Side chains at the interface of a minibinder and a universal stress protein domain

The target was a UspA domain-containing protein from Planctomycetota.

Target sequence: MRVLLAVDSSPYSQQAVEFASHLPLRKPVDFDLVSVVAPPMLVDTGGMSMPMDFGSFLEIETDRSREAIDAVASDLKSQDHVHSVHTHVPIGPPTSALLDVADESGADLIVLGAIGHSAIERVLLGSVSDYVATHADMSTLVVRPTSEADVEPDLQKIMLALSGRPEDERMLTWLRELKLRPNVEVHLVRVLDRFSYYRQDLRQQASDAWQAQHEQAQAQILDFETKLQQLGLNTETHFVESNHVGETLVEYARRHGCDLAVTGDSDSGLLTRVFLGSTSRYVLRHADCSVLIIRDREDRAKAHRQIAEQSLAST

The binder was a 64-residue miniprotein that met it through two helices.

Starting design: RSPYKLFSRMFELYKEVKRRNNGYVDPRFDSMLFEAWFYAANGARRKLERIAREFIREFRRELR

Predicted complex (target, then binder):
Amino acid sequence: MRVLLAVDSSPYSQQAVEFASHLPLRKPVDFDLVSVVAPPMLVDTGGMSMPMDFGSFLEIETDRSREAIDAVASDLKSQDHVHSVHTHVPIGPPTSALLDVADESGADLIVLGAIGHSAIERVLLGSVSDYVATHADMSTLVVRPTSEADVEPDLQKIMLALSGRPEDERMLTWLRELKLRPNVEVHLVRVLDRFSYYRQDLRQQASDAWQAQHEQAQAQILDFETKLQQLGLNTETHFVESNHVGETLVEYARRHGCDLAVTGDSDSGLLTRVFLGSTSRYVLRHADCSVLIIRDREDRAKAHRQIAEQSLAST
Amino acid sequence: RSPYKLFSRMFELYKEVKRRNNGYVDPRFDSMLFEAWFYAANGARRKLERIAREFIREFRRELR
């Protein structure tokens, strides 16, 4: 498995690296570490005459980033499950730099801290992490800092946000590749959006179609649970109707103390300008725990081609 | 390609010139590097490509 780790000097980045290094990923693991040097944007219209030491400034900043990233690389190389570690110190905007390295290296997973170097404590999700997680073509893990800094990063409770769509099978594929400890709880959560099926005036006018869909959704979650139990996983199911799916998922994860929320990347009928569905985006931005967004590169490649064809047709 | 990849290649050449000249770099290379950053950051791709070609040409002269 090939993993891209975004590294900066923040304590949040270090927590993300530790979380990723303790994940029971499919072995062997190849790491690409990326620390982006982003010189400040110059806004002065006469800024063409910057100080004659610009090259020296870049050297100092890249040397600092290189030294820090090499220390992380040395620690990772000492681990038995690590096959290779490559380091990158690109100069440019962090969002495009991270995505470019991820695409060029063929990363299966991007790992980011939720909060970057310049963020304040009150920010739940930094702008770089939000952009990368929303636009990446591969699975993305956004690691949130724990309130207890001395607690080891350990997966105890995982929430799977099941959509009832075929894409849920990607979560099963991910879990087959993980060597979770036997005491890890896997919470299968299926939320039916009441407003999607309730365009009529009154809820008490529930139709046979609504009841059939409800029964189908319950059967789907139980079938998925059976597949996970055949892997030896400890499972719990939760099935609920709600007016807001994203809020329900976030509240579930918070109430049950989930360490990780796993979501898909798609939302029905939103293939044009948004590469992350509204439910997944809500969970990403509002969850108190780490979030894993599951993606398939071939499906993303198809989506990109479809968007390009639509753009040509409209011009 | 990303304009920042072209900039990064210029910076690698800048470091090589500096290394070969015992830490000395003609101020023109520093000025061209800064202009290139300004063009990359402002999406001025044609200007970036022109300054990059000039930089590479001057770098090759320094290696002779």

The target's site combined hydrophobic loop residues, including P39, M41, M48 and P90 to P93, with a helical stretch from F54 to T62 and another from A97 to E104. Its acidic residues included D53, E59, D100 and E104. All structures and outcomes here were computed, by modelling each complex and assessing its interface, and none was measured.

Trial 1 made the mutation K18A in the binder's first helix, and the variant was predicted to bind far worse than the starting design. K18 had formed a salt bridge with the target's E59 and a hydrogen bond with S56. Alanine can make neither, which probably explains why the binder could no longer be placed reliably.

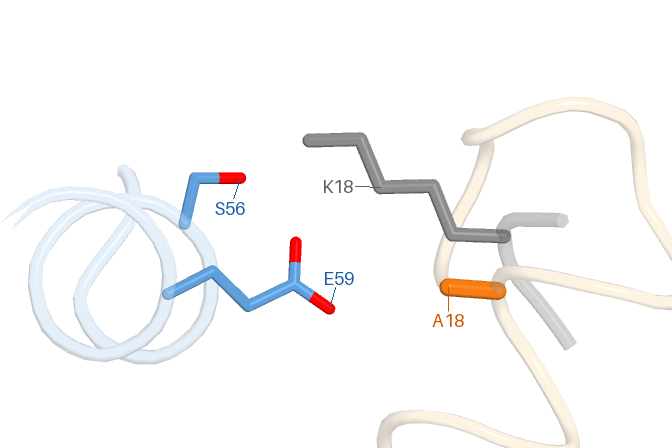
K18A beside target S56 and E59, with the old side chain gray, the new one orange and target residues blue. Each close-up shows one of several predicted models, with close polar atoms joined by dashes; some don't hold up in repeat predictions, and the text doesn't count them.

Trial 2, Y4K, also gave far worse predicted binding than the start. The tyrosine had rested against the target's G92 and P93, and with lysine the model settled on no clear arrangement. A flexible, charged chain was presumably a poor substitute for a ring on this nonpolar loop.

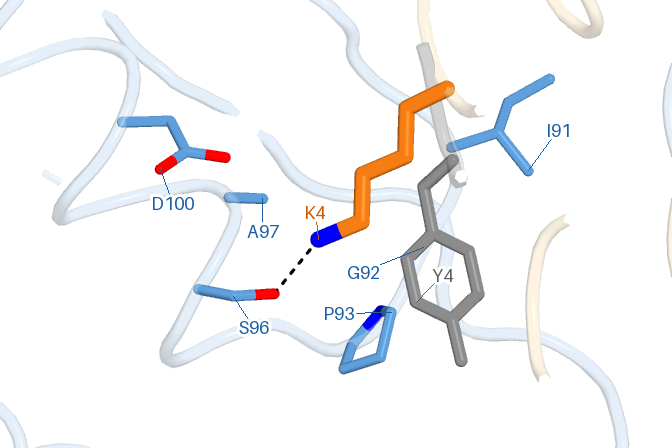
Y4K near target G92, P93 and D100.

In trial 3, Y39F left predicted binding essentially unchanged. Neither ring at this second-helix position kept a consistent contact with the target, so the hydroxyl seemed to matter little. The mutation was not kept.

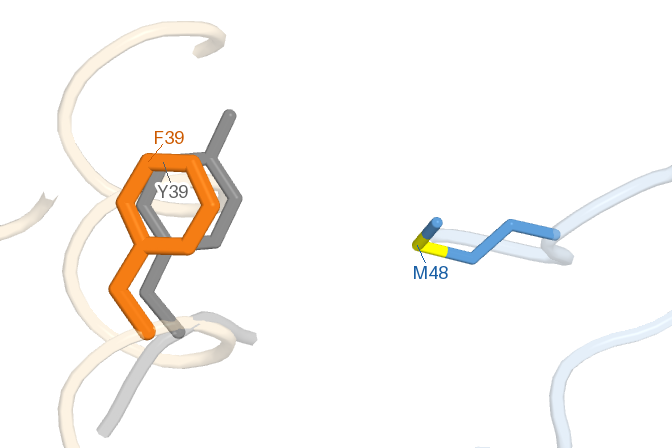
Y39F with target M48.

Trial 4 tested S2E, which was predicted to bind far worse. The serine, in a binder loop, had only grazed the target's D100. A glutamate there may have repelled that aspartate, although the modelled complex was too uncertain to show it.

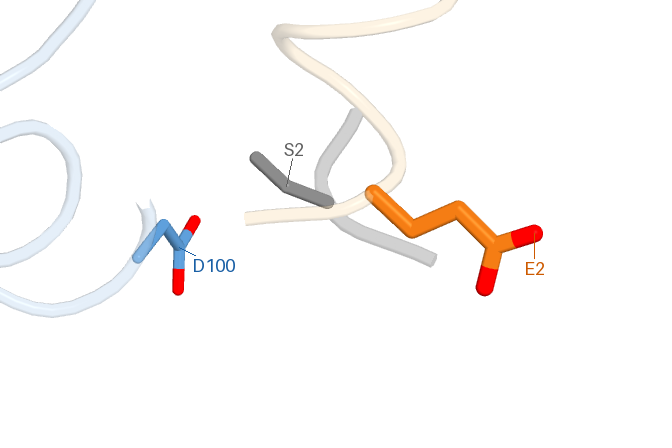
S2E near target D100.

With A40Y, in trial 5, the binder was predicted to bind better. The alanine in the second helix had made no lasting contact, whereas tyrosine reached the target's G92 and P93 and hydrogen-bonded to the backbone of I91. The binder's Y4 traded G92 and P93 for P90 and D100, its W37 gained P93, and its F7 lost F54. Covering more of this loop probably helped, and the variant became the best design so far.

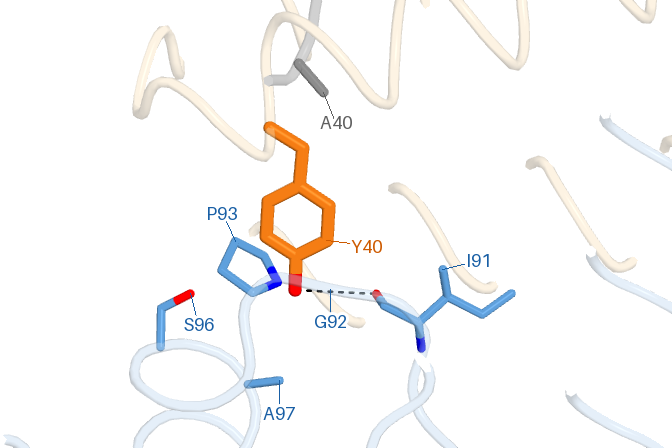
A40Y at target I91, G92 and P93.

Trial 6 introduced L33A into that design, and the prediction was for far worse binding. L33, in the second helix, had lain against the target's F54 and L58. Shortening it likely left a gap in this hydrophobic contact, and no dependable binding position emerged.

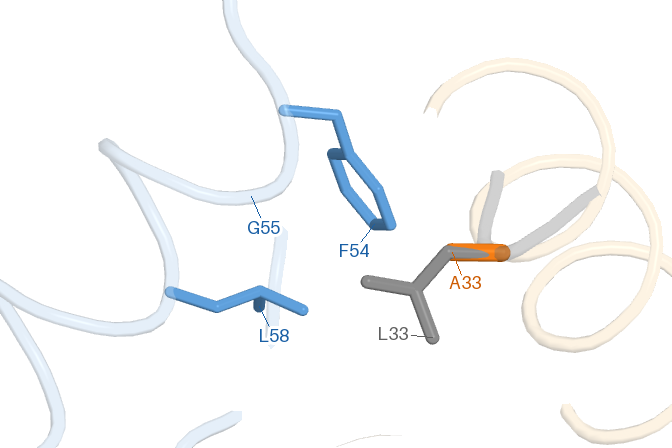
L33A near target F54 and L58.

Trial 7 combined K5A, F11D and L33E and was predicted to bind far worse than the best design so far, with no trustworthy placement. K5 had formed a salt bridge with the target's E104, while F11 had touched L58, E59, T62 and I91. The variant removed that bridge and put two acids against a largely nonpolar surface near E59. Any of these changes could have been responsible.

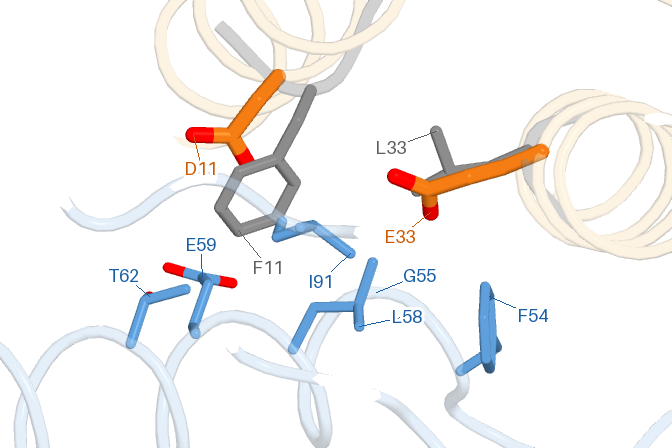
F11D and L33E near target F54, L58, E59 and I91, with the variant laid onto the earlier design's pose.

In trial 8, K15P, S31D and F34Y together led to far worse predicted binding. Proline barely reached the target's E59, which K15 had contacted, and position 31 still only brushed M50. Y34 hydrogen-bonded to the backbone of the target's L42 but gave up M48, S49 and P51, and the binder's W37 lost I91. Proline may also have strained the first helix, though its effect was not isolated.

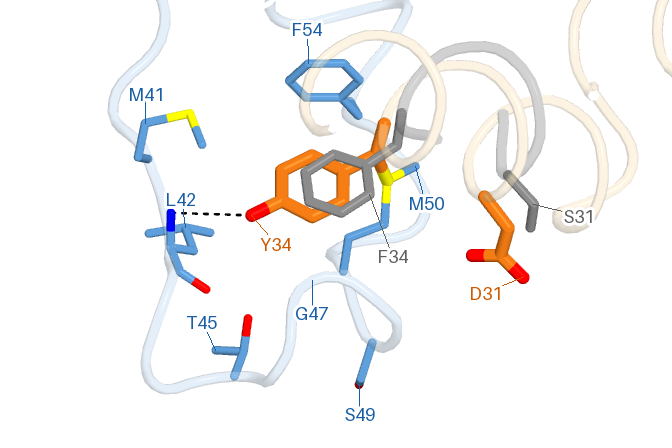
F34Y and S31D near target L42, M50 and F54.

F11W, Y14A and L33H, in trial 9, were likewise predicted to bind far worse. They enlarged the ring facing the target's L58 and I91, removed the ring lying on G55, and put a more polar group against F54. Crowding, lost contact and buried polarity were all plausible causes, but the structure was too doubtful to distinguish them.

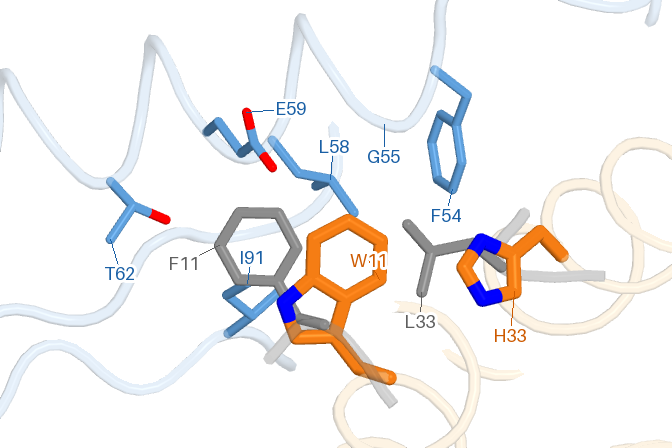
F11W and L33H near target F54, L58 and I91.

Trial 10 brought together D30R, L33I and F34D, again with far worse predicted binding and no well-defined complex. D30 had sat close to the like-charged D53 of the target, so arginine might seem a natural fit. Yet D30 also accepted hydrogen bonds from the backbone of F54 and G55, which an arginine side chain cannot do. Meanwhile, position 33 changed shape and an acid replaced the ring against the target's M48, M50 and F54, so the loss could not be assigned to one mutation.

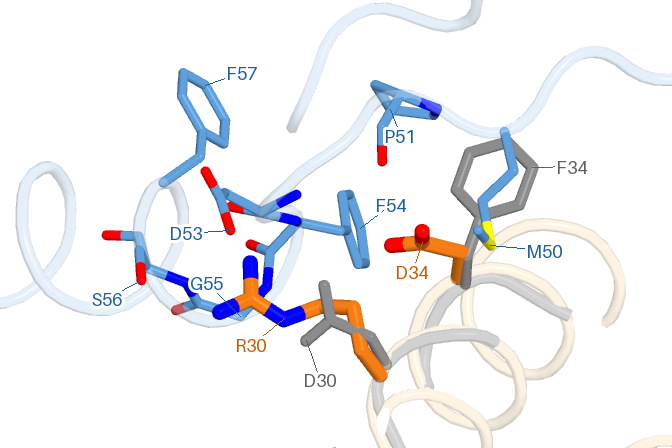
D30R and F34D near target M50, D53, F54 and G55, with the variant laid onto the earlier design's pose.

For trial 11 the mutations were Y14R, K15Y and K18D, and the variant was predicted to bind far worse. All three positions had faced the target's helix between G55 and E59. The new complex was unreliable, but turning the salt-bridge partner of E59 into an acid was a likely contributor, in keeping with trial 1.

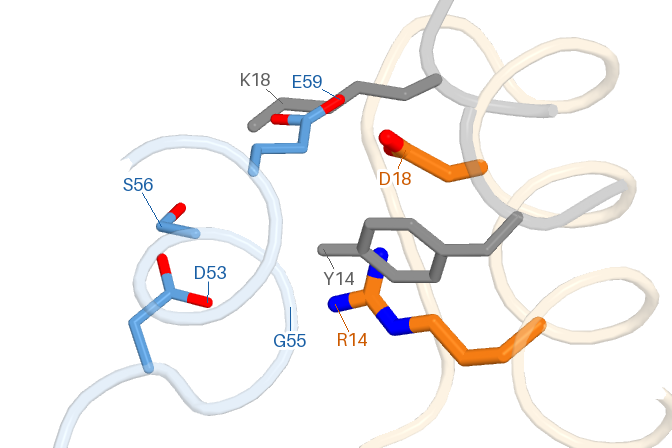
Y14R and K18D near target G55, S56 and E59.

Trial 12, with Y4V, Y14E and D30L, yielded far worse predicted binding and no convincing placement. Y4 had spanned the target's P90, D100, V101 and E104, a long reach for valine. Glutamate replaced the ring on G55, near acidic E59, and leucine could not make the backbone hydrogen bonds of D30. Their separate costs remained unknown.

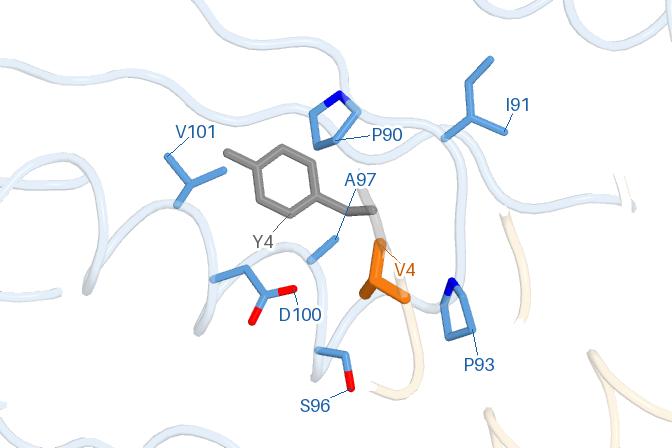
Y4V near target P90, D100 and V101.

Trial 13 made Y14W alone, and it was predicted to bind better. Tyrosine had touched only the target's G55, while tryptophan extended across G55, S56 and E59. Glycine leaves a helix surface exposed, and the broader ring probably covered it more fully. The gain came even though the binder's K15 lost contact with E59 and its K18 lost the hydrogen bond to S56. Carrying A40Y and Y14W, this became the best design so far.

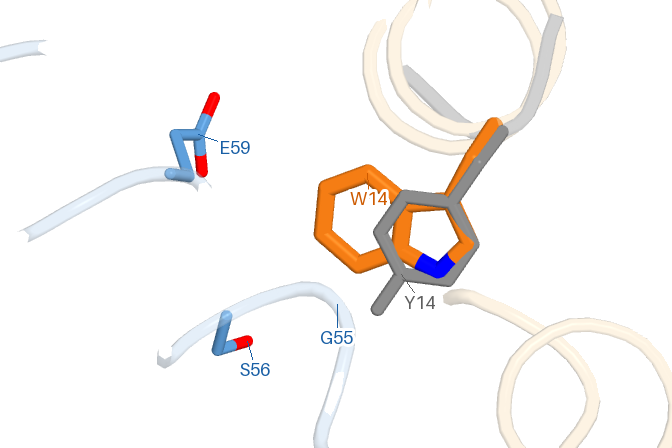
Y14W at target G55, S56 and E59.

In trial 14, F11L, F34Y and Y40L were predicted to bind worse than that design. L11 retained only the target's L58, and L40 lost the hydrogen bond to I91 and scarcely met the loop. Y34 exchanged M50 for L42. New hydrogen bonds from the binder's S2 to D100 and Y4 to S96 apparently could not offset the loss of two well-placed rings.

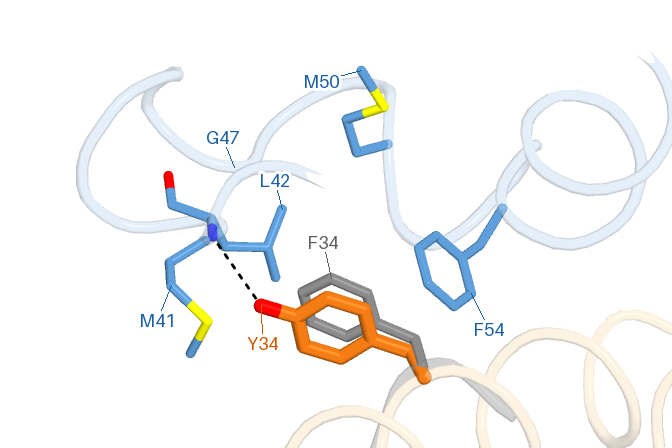
F34Y near target L42, M50 and F54.

Trial 15 tried Y4W, and predicted binding stayed about the same. Tryptophan met the same target residues, P90, D100, V101 and E104, and added a hydrogen bond to E104. An extra bond thus did not guarantee a gain, and the mutation was not carried forward.

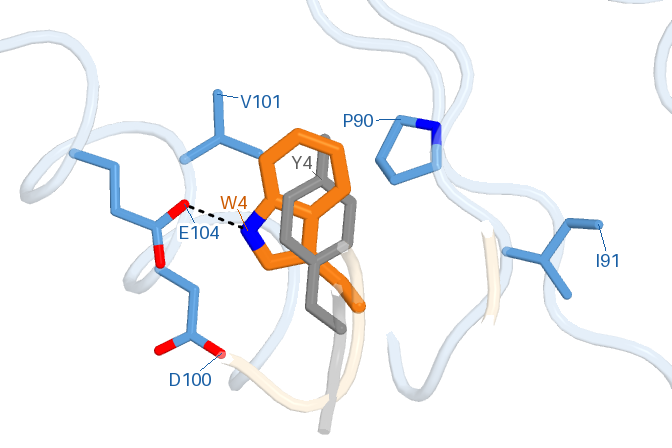
Y4W at target P90, D100, V101 and E104.

Trial 16 combined Y4F, S8N and F34L, a set predicted to bind better. F4 kept the tyrosine's contacts and added the target's A97. Serine 8 of the binder had made no stable contact, but N8 lay against P90 and I91 and hydrogen-bonded to the I91 backbone, while the binder's Y40 lost its own bond there. L34 kept F54 and swapped M50 for M48. The added contacts may have helped, though no mutation could be credited alone. All three entered the best design so far.

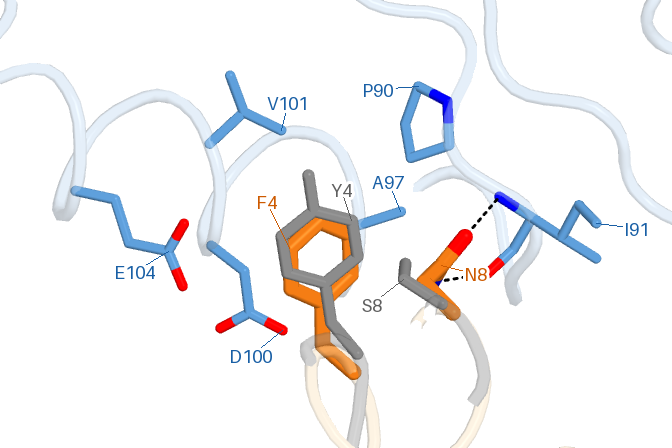
Y4F and S8N near target P90, I91, A97 and E104.

With P3M, F11H and W37Y, trial 17 gave worse predicted binding. Position 3 stayed clear of the target. H11 gained a hydrogen bond to the G55 backbone but lost T62, and Y37 gained M41 but lost P93. Elsewhere, the binder's S2 and Y40 gained hydrogen bonds, while its F4 lost A97. Smaller, more polar rings may have suited these hydrophobic surfaces less well, and the set was dropped.

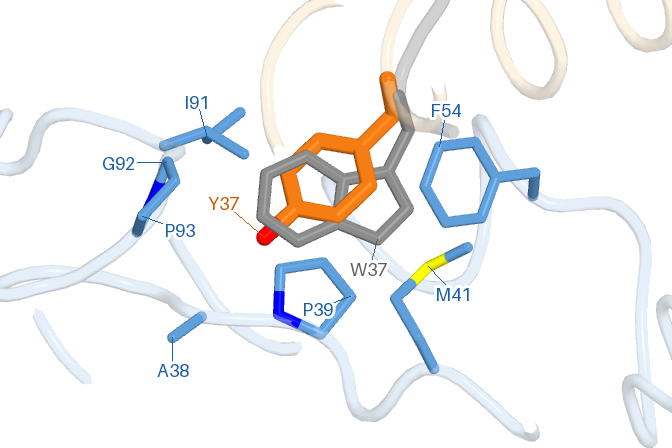
W37Y near target P39, M41, F54 and P93.

The best design overall was that of trial 16, carrying Y4F, S8N, Y14W, F34L and A40Y. It had a confidently modelled interface and was predicted to bind far better than the start.

Final design: RSPFKLFNRMFELWKEVKRRNNGYVDPRFDSMLLEAWFYYANGARRKLERIAREFIREFRRELR

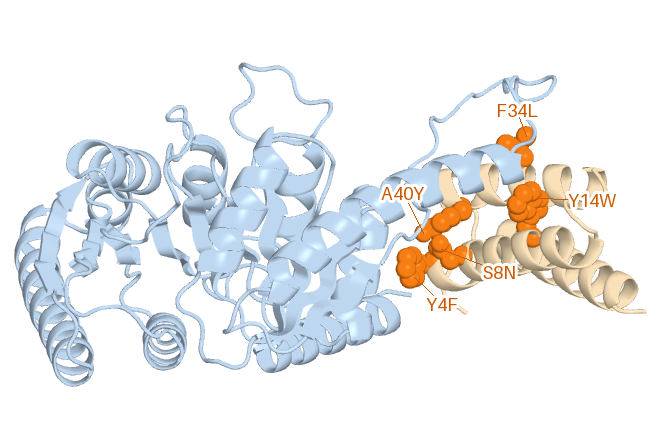
The final complex, with the target pale blue, the binder pale orange and the side chains that differ from the start as orange spheres.

The predictions favored a hydrophobic center on the target's F54, L58 and I91, supplied by the binder's F7, F11, L33, L34 and W37. They also favored aromatic rings around it: tryptophan at 14 over the target's G55, tyrosine at 40 on G92 and P93, and a ring at 4 between P90 and the helix bearing V101. The clearest polar requirement was the binder's K18, paired with the target's E59. K5 opposite E104, and N8 and D30 bonding to the target's backbone, belonged to the favored design but were never tested alone.

The predictions disfavored alanine at binder positions 18 and 33, lysine at 4, and glutamate at 2 near the target's D100. Combined mutations also cautioned, less directly, against charged or polar groups in the hydrophobic center, smaller side chains at 11, 14, 37 and 40, and proline within the first helix.